Substitutions in a minibinder against a Streptomyces PRC-barrel protein

The starting design was a 65-residue minibinder that laid two helices against a PRC-barrel domain containing protein from an unclassified Streptomyces. All structures and changes in binding described here were computed, not measured.

Target sequence: MTRDVWTYAETATHATQVDVTGFKVECSDGGIGKVDRHSAEVGSSHLVVDTGPWIIGRQVVIPGGVVTAVDLATETVYLSCTKEQVKNAPEFVPDQNDEAGHKMKFVDYYLAFFR

Starting design: NPPSEKERFIRRLIPARFELIGALYVTGERIKRNPKDAGKDRKKFRRLSRNLRLIIRALREELAQ

Here is the predicted structure of the unmutated complex.
């Protein structure tokens, strides 16, 4: 069975049923910003995070598979990866033509974290 | 038998419902304590309420098949 980075972890599957826009996003070693938008579409579950001052003028894509918990009371999303791992991820823009294979590079990068 | 994907999903939604009810209670009490400065808490209350409605709808849909 092929691993799929686009599926929320078992501990966070309720994220598919709620509006997490504006939730804080916490890596294992600190916060990186707030959720700007999100999708629960099968095979494409992800967050787009507004990093604010952390990476000025940049949004980052977080695949659902690294989301380990969503705390609805404190409005916080928890990731299994570190801030540096998010910062170093290959560039990827969802829902655009992918002639250069950016999606596969992005997927391969994050798959290393599921082992 | 291990639980099906549907059963695991429902088991995740039920605690989420309780969490939201508790958060609504706490946020409501904060608004009552300081109503003049409760703008942020009122916005949070509205977000929590929306998410509670979404969870309840999801549970109803899963239980109805």
């Amino acid at each position: 069975m092929t691993r799929d980075v686009w599926t929320y972890a078992e501990t966070a599957t309720h994220a598919t049923q709620v509006d997490v826009t504006g939730f804080k996003v916490e890596c294992s070693d600190g916060g990186i910003g707030k959720v700007d938008r999100h999708s629960a579409e099968v095979g494409s579950s992800h967050l787009v995070v507004d990093t604010g001052p952390w990476i000025i003028g940049r949004q980052v894509v977080i695949p659902g598979g690294v989301v380990t918990a969503v705390d609805l009371a404190t409005e916080t999303v928890y990731l299994s990866c570190t801030k540096e791992q998010v910062k170093n991820a290959p560039e990827f823009v969802p829902d655009q033509n992918d002639e250069a294979g950016h999606k596969m590079k992005f997927v391969d990068y994050y798959l290393a974290f599921f082992r | 038998n291990p639980p099906s994907e549907k059963e695991r999903f429902i088991r995740r939604l039920i605690p989420a419902r309780f969490e939201l009810i508790g958060a609504l209670y706490v946020t409501g009490e904060r608004i009552k304590r300081n109503p003049k400065d409760a703008g942020k808490d009122r916005k949070k209350f509205r977000r929590l309420s929306r998410n509670l409605r979404l969870i309840i709808r999801a549970l109803r849909e899963e239980l109805a098949q």

On the binder's first helix, Arg8, Phe9, Arg12, Leu13 and Ala16 covered the target's stretch from Glu10 to Gln17, while Glu19, Leu20 and Ala23 met a target loop at Leu72 and Ala73. On the second helix, Asn51, Leu54 and Ile55 gathered around target Val18. Nearby, binder Arg47 and Arg50 formed salt bridges with target Glu75 and Asp19, respectively. Each variant was built on the best design so far, called the template, and substitutions always refer to the binder.

Arginine 12 to asparagine with arginine 33 to alanine, set against the starting design, left the predicted advantage with the template. Asn12 kept the hydrogen bond to the backbone of target Glu10 and the contact with His14, but traded packing on Thr11 for a hydrogen bond to Thr13. Binder Glu19 also lost its hold on the target loop. Position 33 had no steady contact, so the shorter reach at 12 seemed the likelier cause.

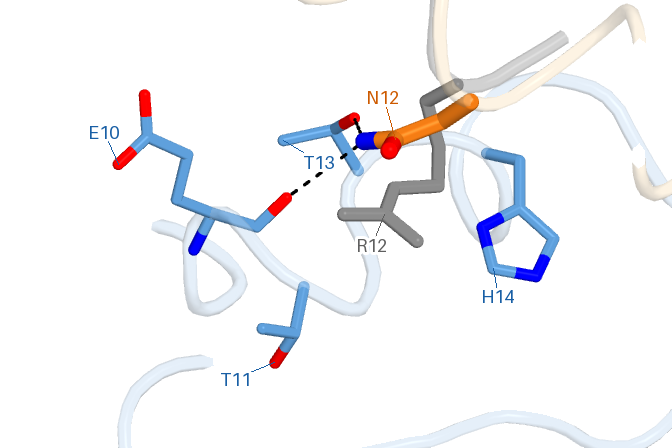
Arginine 12 to asparagine, with the old side chain in gray, the new one in orange, and target Glu10, Thr11, Thr13 and His14 in blue. In every panel, a dashed line is a polar contact in that particular model; the text goes by what most predictions agree on, which may be fewer bonds.

Carrying leucine 20 to phenylalanine, asparagine 51 to arginine and alanine 58 to serine, the binder was greatly impaired in predicted binding. In the template, Leu20 rested on target Leu72, Ala58 touched target Gln17, and Asn51 hydrogen-bonded to the backbone of target Asp19. The variant could not be placed reliably, so crowding by the two larger side chains was only a possible explanation.

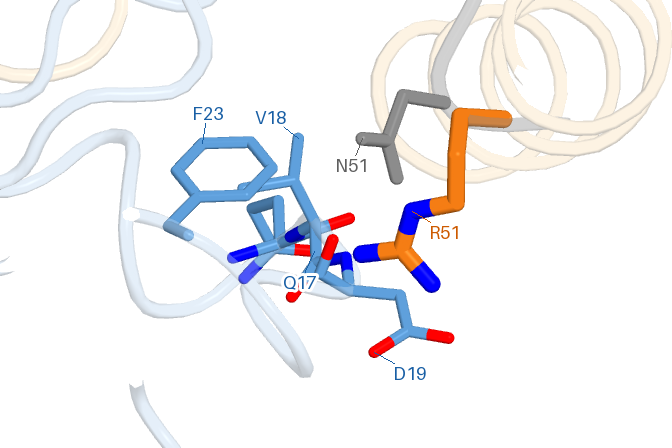
Asparagine 51 to arginine, overlaid on the template's pose near target Gln17, Val18, Asp19 and Phe23.

Introducing glutamate 19 to isoleucine and lysine 44 to tyrosine sharply lowered the computed affinity. Both original residues had hydrogen-bonded to the target loop's backbone, Glu19 at Leu72 and Lys44 at Ala73. No dependable complex emerged, perhaps because the loop lost both polar partners at once.

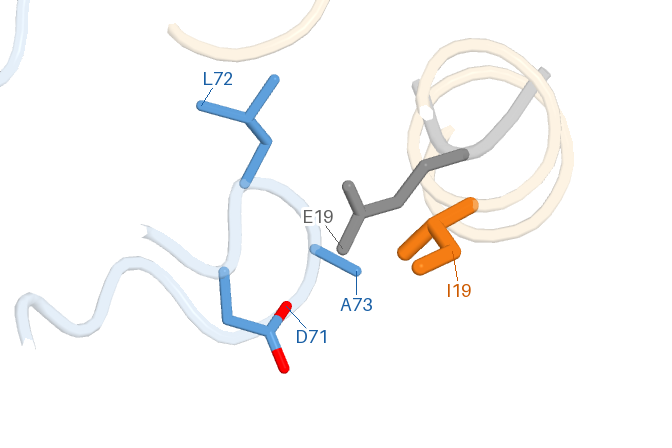
Glutamate 19 to isoleucine, overlaid on the template's pose beside target Asp71, Leu72 and Ala73.

Arginine 50 to lysine with arginine 53 to proline, compared with the template, gave the template a large predicted advantage. Arg50 had paired with target Asp19, Arg53 had no steady partner, and the variant's position on the target was uncertain. Lysine preserves a positive charge, whereas proline lacks the backbone hydrogen that a helix needs, so a distorted second helix was a plausible cause.

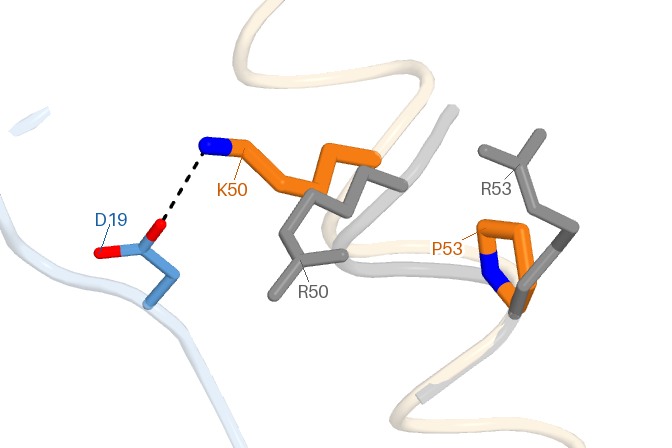
Arginine 50 to lysine and arginine 53 to proline, with target Asp19.

With glutamate 19 to aspartate and asparagine 51 to glutamine, the binder was far weaker than the template in modelled binding. Each substitution kept its functional group but changed the side chain's length by one carbon. Both original residues hydrogen-bonded to the target backbone, at Leu72 and Asp19, and such bonds need precise distances. Altered reach may explain why no convincing bound arrangement was found.

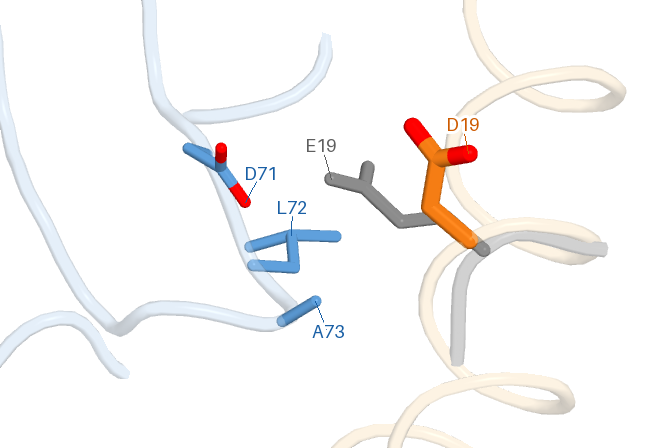
Glutamate 19 to aspartate, superimposed on the template's pose near target Asp71, Leu72 and Ala73.

Bringing in glutamate 19 to proline, lysine 44 to glutamine and isoleucine 55 to lysine greatly reduced the expected affinity. The new contacts could not be established, but each substitution carried a risk. Proline could have bent the first helix, glutamine removed a positive charge beside target Glu75, and lysine put a charge where Ile55 had covered the hydrophobic target Val18.

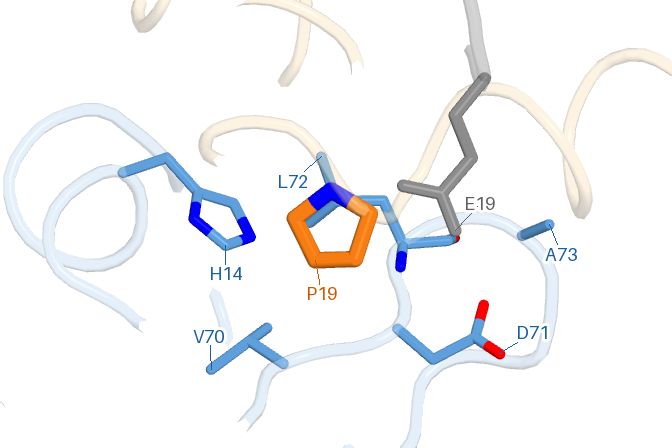
Glutamate 19 to proline, overlaid on the template's pose with target His14 and Val70 through Ala73.

Glutamate 19 to threonine with arginine 46 to glycine, weighed against the template, gave the predicted advantage to the variant. Thr19 still touched target Ala73 but gave up both the hydrogen bond and the packing at Leu72, and binder Arg8 lost its packing against target Glu10. Position 46 had no steady contact before or after. Removing a negative charge near target Asp71 may have outweighed these losses, although isoleucine and proline had removed it too, so side-chain shape or the accompanying substitutions probably also mattered. This variant became the template.

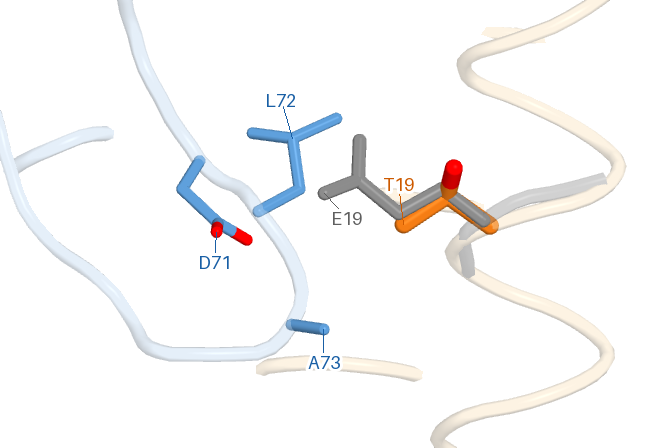
Glutamate 19 to threonine, beside target Asp71, Leu72 and Ala73.

Carrying arginine 53 to serine and arginine 60 to lysine, the binder was severely impaired in predicted binding relative to the new template. Neither arginine, both on the second helix, had steadily touched the target, yet the variant had no trustworthy placement. The contacts did not explain this result.

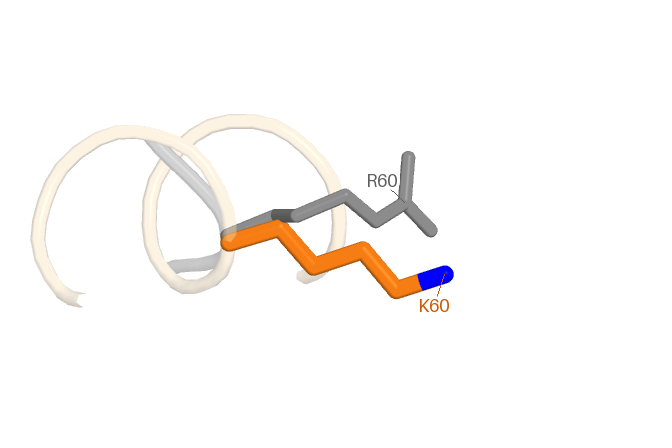
Arginine 60 to lysine, overlaid on the template's pose, with no target residue close enough to draw.

Introducing lysine 6 to histidine, arginine 11 to alanine and glycine 39 to lysine raised the computed affinity. None of these positions, two on the first helix and one on the second, held a lasting target contact in either design. Replacing a flexible glycine might have steadied the second helix, but the interface offered no explanation and no substitution was tested alone. All three were carried forward.

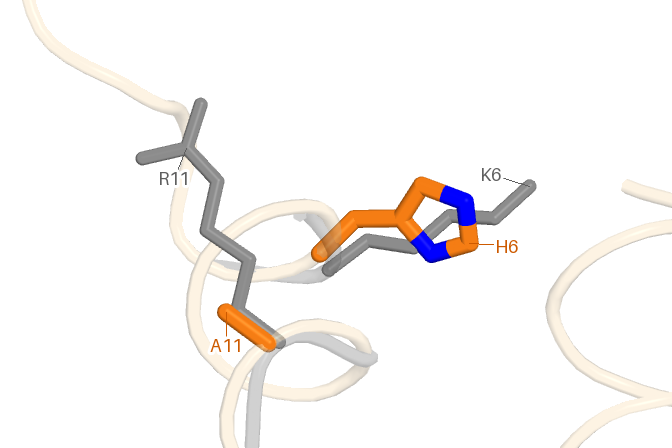
Lysine 6 to histidine and arginine 11 to alanine, with no target residue near enough to show.

Arginine 47 to glycine with asparagine 51 to aspartate, set against this template, left the template far ahead in predicted binding. Glycine could not keep the salt bridge to target Glu75, and aspartate brought a negative charge to the position that had bonded to the backbone of target Asp19. No reliable complex was obtained, but both changes looked ill suited to this acidic surface.

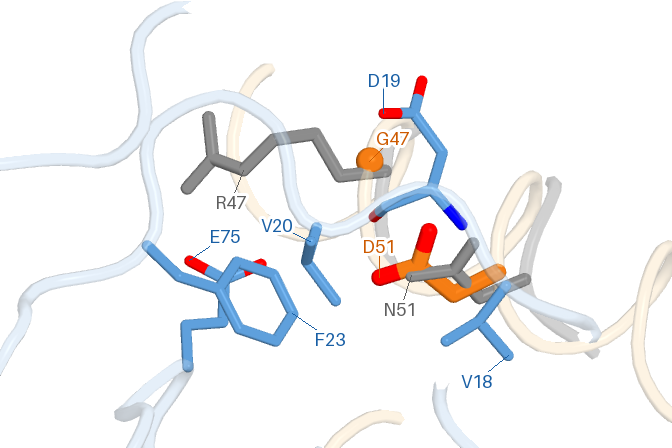
Asparagine 51 to aspartate and arginine 47 to glycine, overlaid on the template's pose near target Val18, Asp19 and Glu75.

Bearing asparagine 51 to tyrosine and leucine 54 to asparagine, the binder was much poorer in modelled binding. Both original residues had pressed against target Val18, and the variant's fit could not be resolved. A bulky ring at 51 may have disrupted the hydrogen bond to the target backbone, while a polar residue at 54 offered less hydrophobic cover.

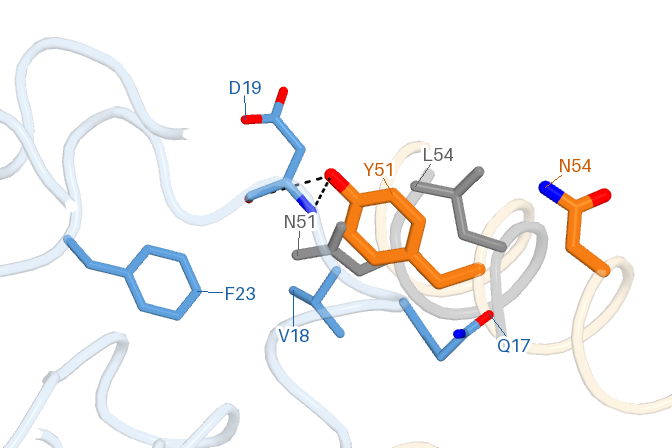
Asparagine 51 to tyrosine and leucine 54 to asparagine, with target Gln17, Val18, Asp19 and Phe23.

Substituting leucine 20 to tyrosine and lysine 44 to methionine steeply lowered the predicted affinity. As with phenylalanine earlier, an aromatic ring replaced the leucine lying against target Leu72, and the bound position became uncertain. The ring may have been too large, but methionine also lacked the amino group with which Lys44 could bond to the backbone of target Ala73.

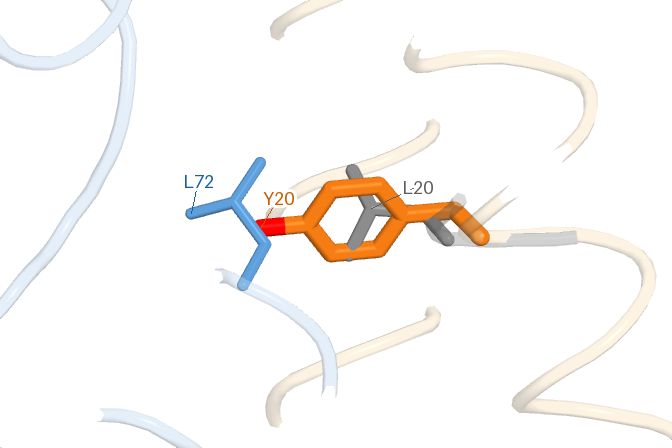
Leucine 20 to tyrosine, superimposed on the template's pose beside target Leu72.

Phenylalanine 9 to tryptophan with leucine 48 to phenylalanine, compared with the template, left the computed advantage with the template. Trp9 added target His14 to the existing contacts with Thr13 and Gln17. Phe48 lay against target Ala73 and Glu75, whereas leucine had only grazed Leu72 and Glu75. Binder Arg12, however, rearranged: it gained packing and a salt bridge with target Glu10 and a hydrogen bond to Thr13, but lost the Glu10 backbone, Thr11 and His14. The larger ring at 9 may have displaced a useful neighbor.

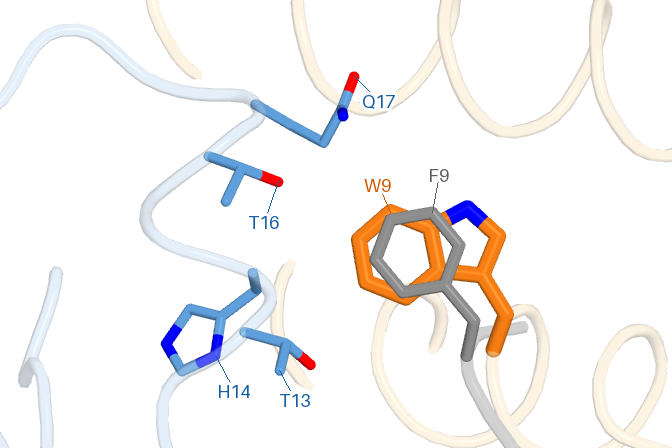
Phenylalanine 9 to tryptophan, with target Thr13, His14, Thr16 and Gln17.

Carrying alanine 23 to isoleucine and leucine 54 to asparagine, the binder was greatly impaired in expected binding. Ile23 touched target Ala73 as alanine had, but binder Lys44 lost its hydrogen bond to that residue. Asn54 left target Val18 and only brushed Gln17, which binder Ile55 now contacted. Losing hydrophobic cover on the valine probably contributed.

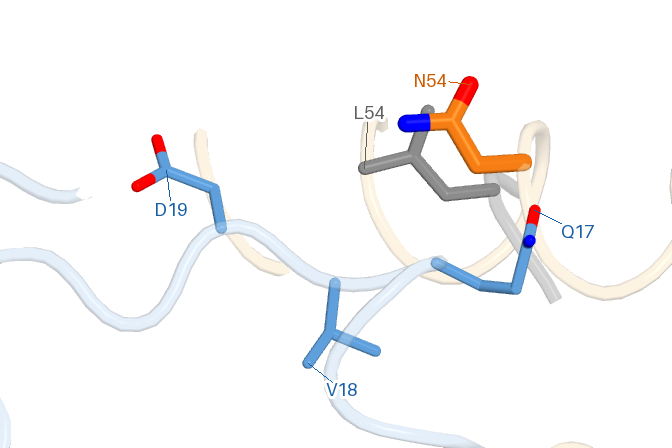
Leucine 54 to asparagine, near target Gln17, Val18 and Asp19.

Introducing phenylalanine 9 to tyrosine and arginine 50 to alanine lowered the modelled affinity by a wide margin. Tyr9 kept its packing on target Thr13 and Gln17 and added a hydrogen bond to the latter, although binder Leu13 lost contact with that glutamine. Ala50 gave up both the packing and the salt bridge with target Asp19. The new hydrogen bond apparently could not make up for these losses.

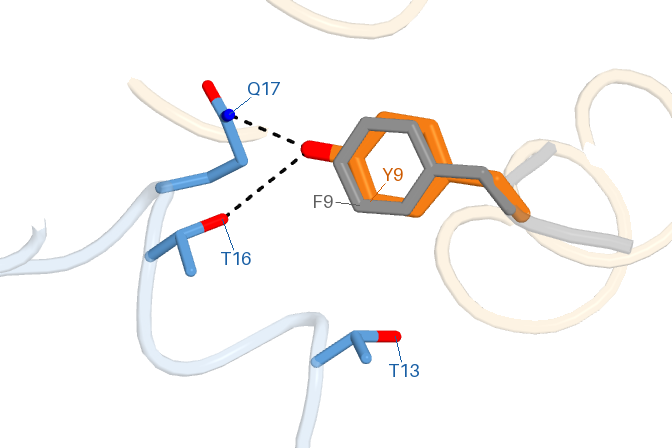
Phenylalanine 9 to tyrosine, with target Thr13, Thr16 and Gln17.

Arginine 47 to lysine with leucine 54 to asparagine, weighed against the template, gave the template a large predicted lead. Lys47 turned from target Glu75 to Asp19 and the backbone of Thr21, and Asn54 again let go of target Val18. Binder Thr19 and Ile55 gained contacts, while Arg12, Leu13 and Ala23 lost some. Asn54 had now fared badly with three different partners, which pointed to a need for the leucine without proving it.

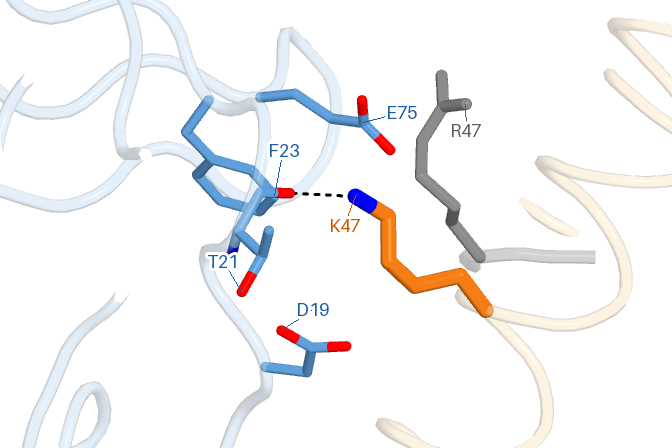
Arginine 47 to lysine, with target Asp19, Thr21, Phe23 and Glu75.

Carrying proline 15 to alanine and arginine 50 to lysine, the binder was improved in predicted binding. Lys50 preserved the packing and salt bridge with target Asp19. Position 15 made no steady contact in either form, but nearby Arg12 gained packing on target Glu10 and a hydrogen bond to Thr13, perhaps because the first helix was more regular without proline. The result also suggested that Pro53 had been the trouble in the earlier Lys50 variant. Both substitutions were kept.

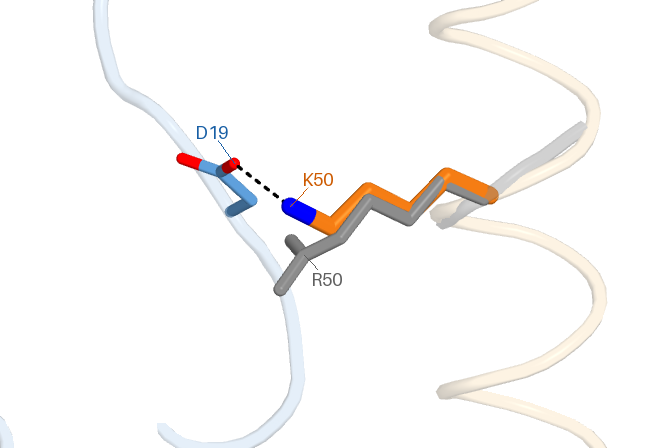
Arginine 50 to lysine, beside target Asp19.

That variant was the best overall, with predicted binding far better than at the start and a confidently modelled interface. It carried His6, Ala11, Ala15, Thr19, Lys39, Gly46 and Lys50.

Final design: NPPSEHERFIARLIAARFTLIGALYVTGERIKRNPKDAKKDRKKFGRLSKNLRLIIRALREELAQ

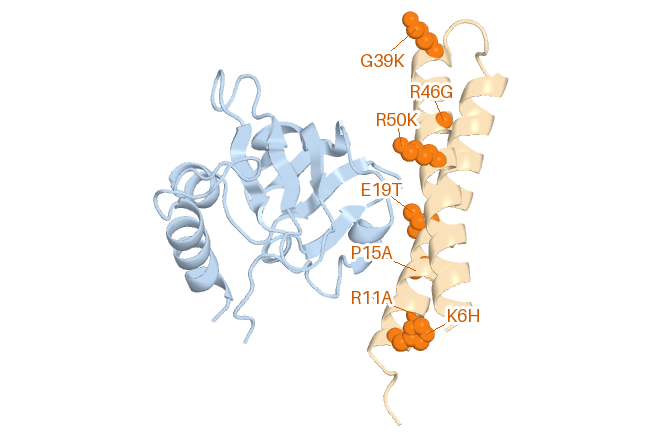
The final complex, with the target in pale blue, the binder in pale orange and the side chains that differ from the start as orange spheres.

The predictions favored a binder with hydrophobic contacts at the center and positive charges facing the target's acidic residues. On the second helix, that meant Leu54 and Ile55 over target Val18, Asn51 bonding to the backbone of target Asp19, and arginine or lysine at 50 pairing with its side chain, along with Arg47 for target Glu75 and Lys44 for the backbone of target Ala73. On the first helix, it meant Arg8 and Arg12 at target Glu10, Phe9 and Leu13 along target Thr13 to Gln17, and the modestly sized, uncharged Thr19, Leu20 and Ala23 against target Leu72 and Ala73.

The predictions disfavored variants that replaced Asn51 or Lys44, put polar residues at 54 or 55, enlarged 9 or 20, removed the salt bridges at 47 or 50, or added proline within a helix. Because substitutions always came in groups, these preferences remained inferences, firmest where the same position fared alike with different partners.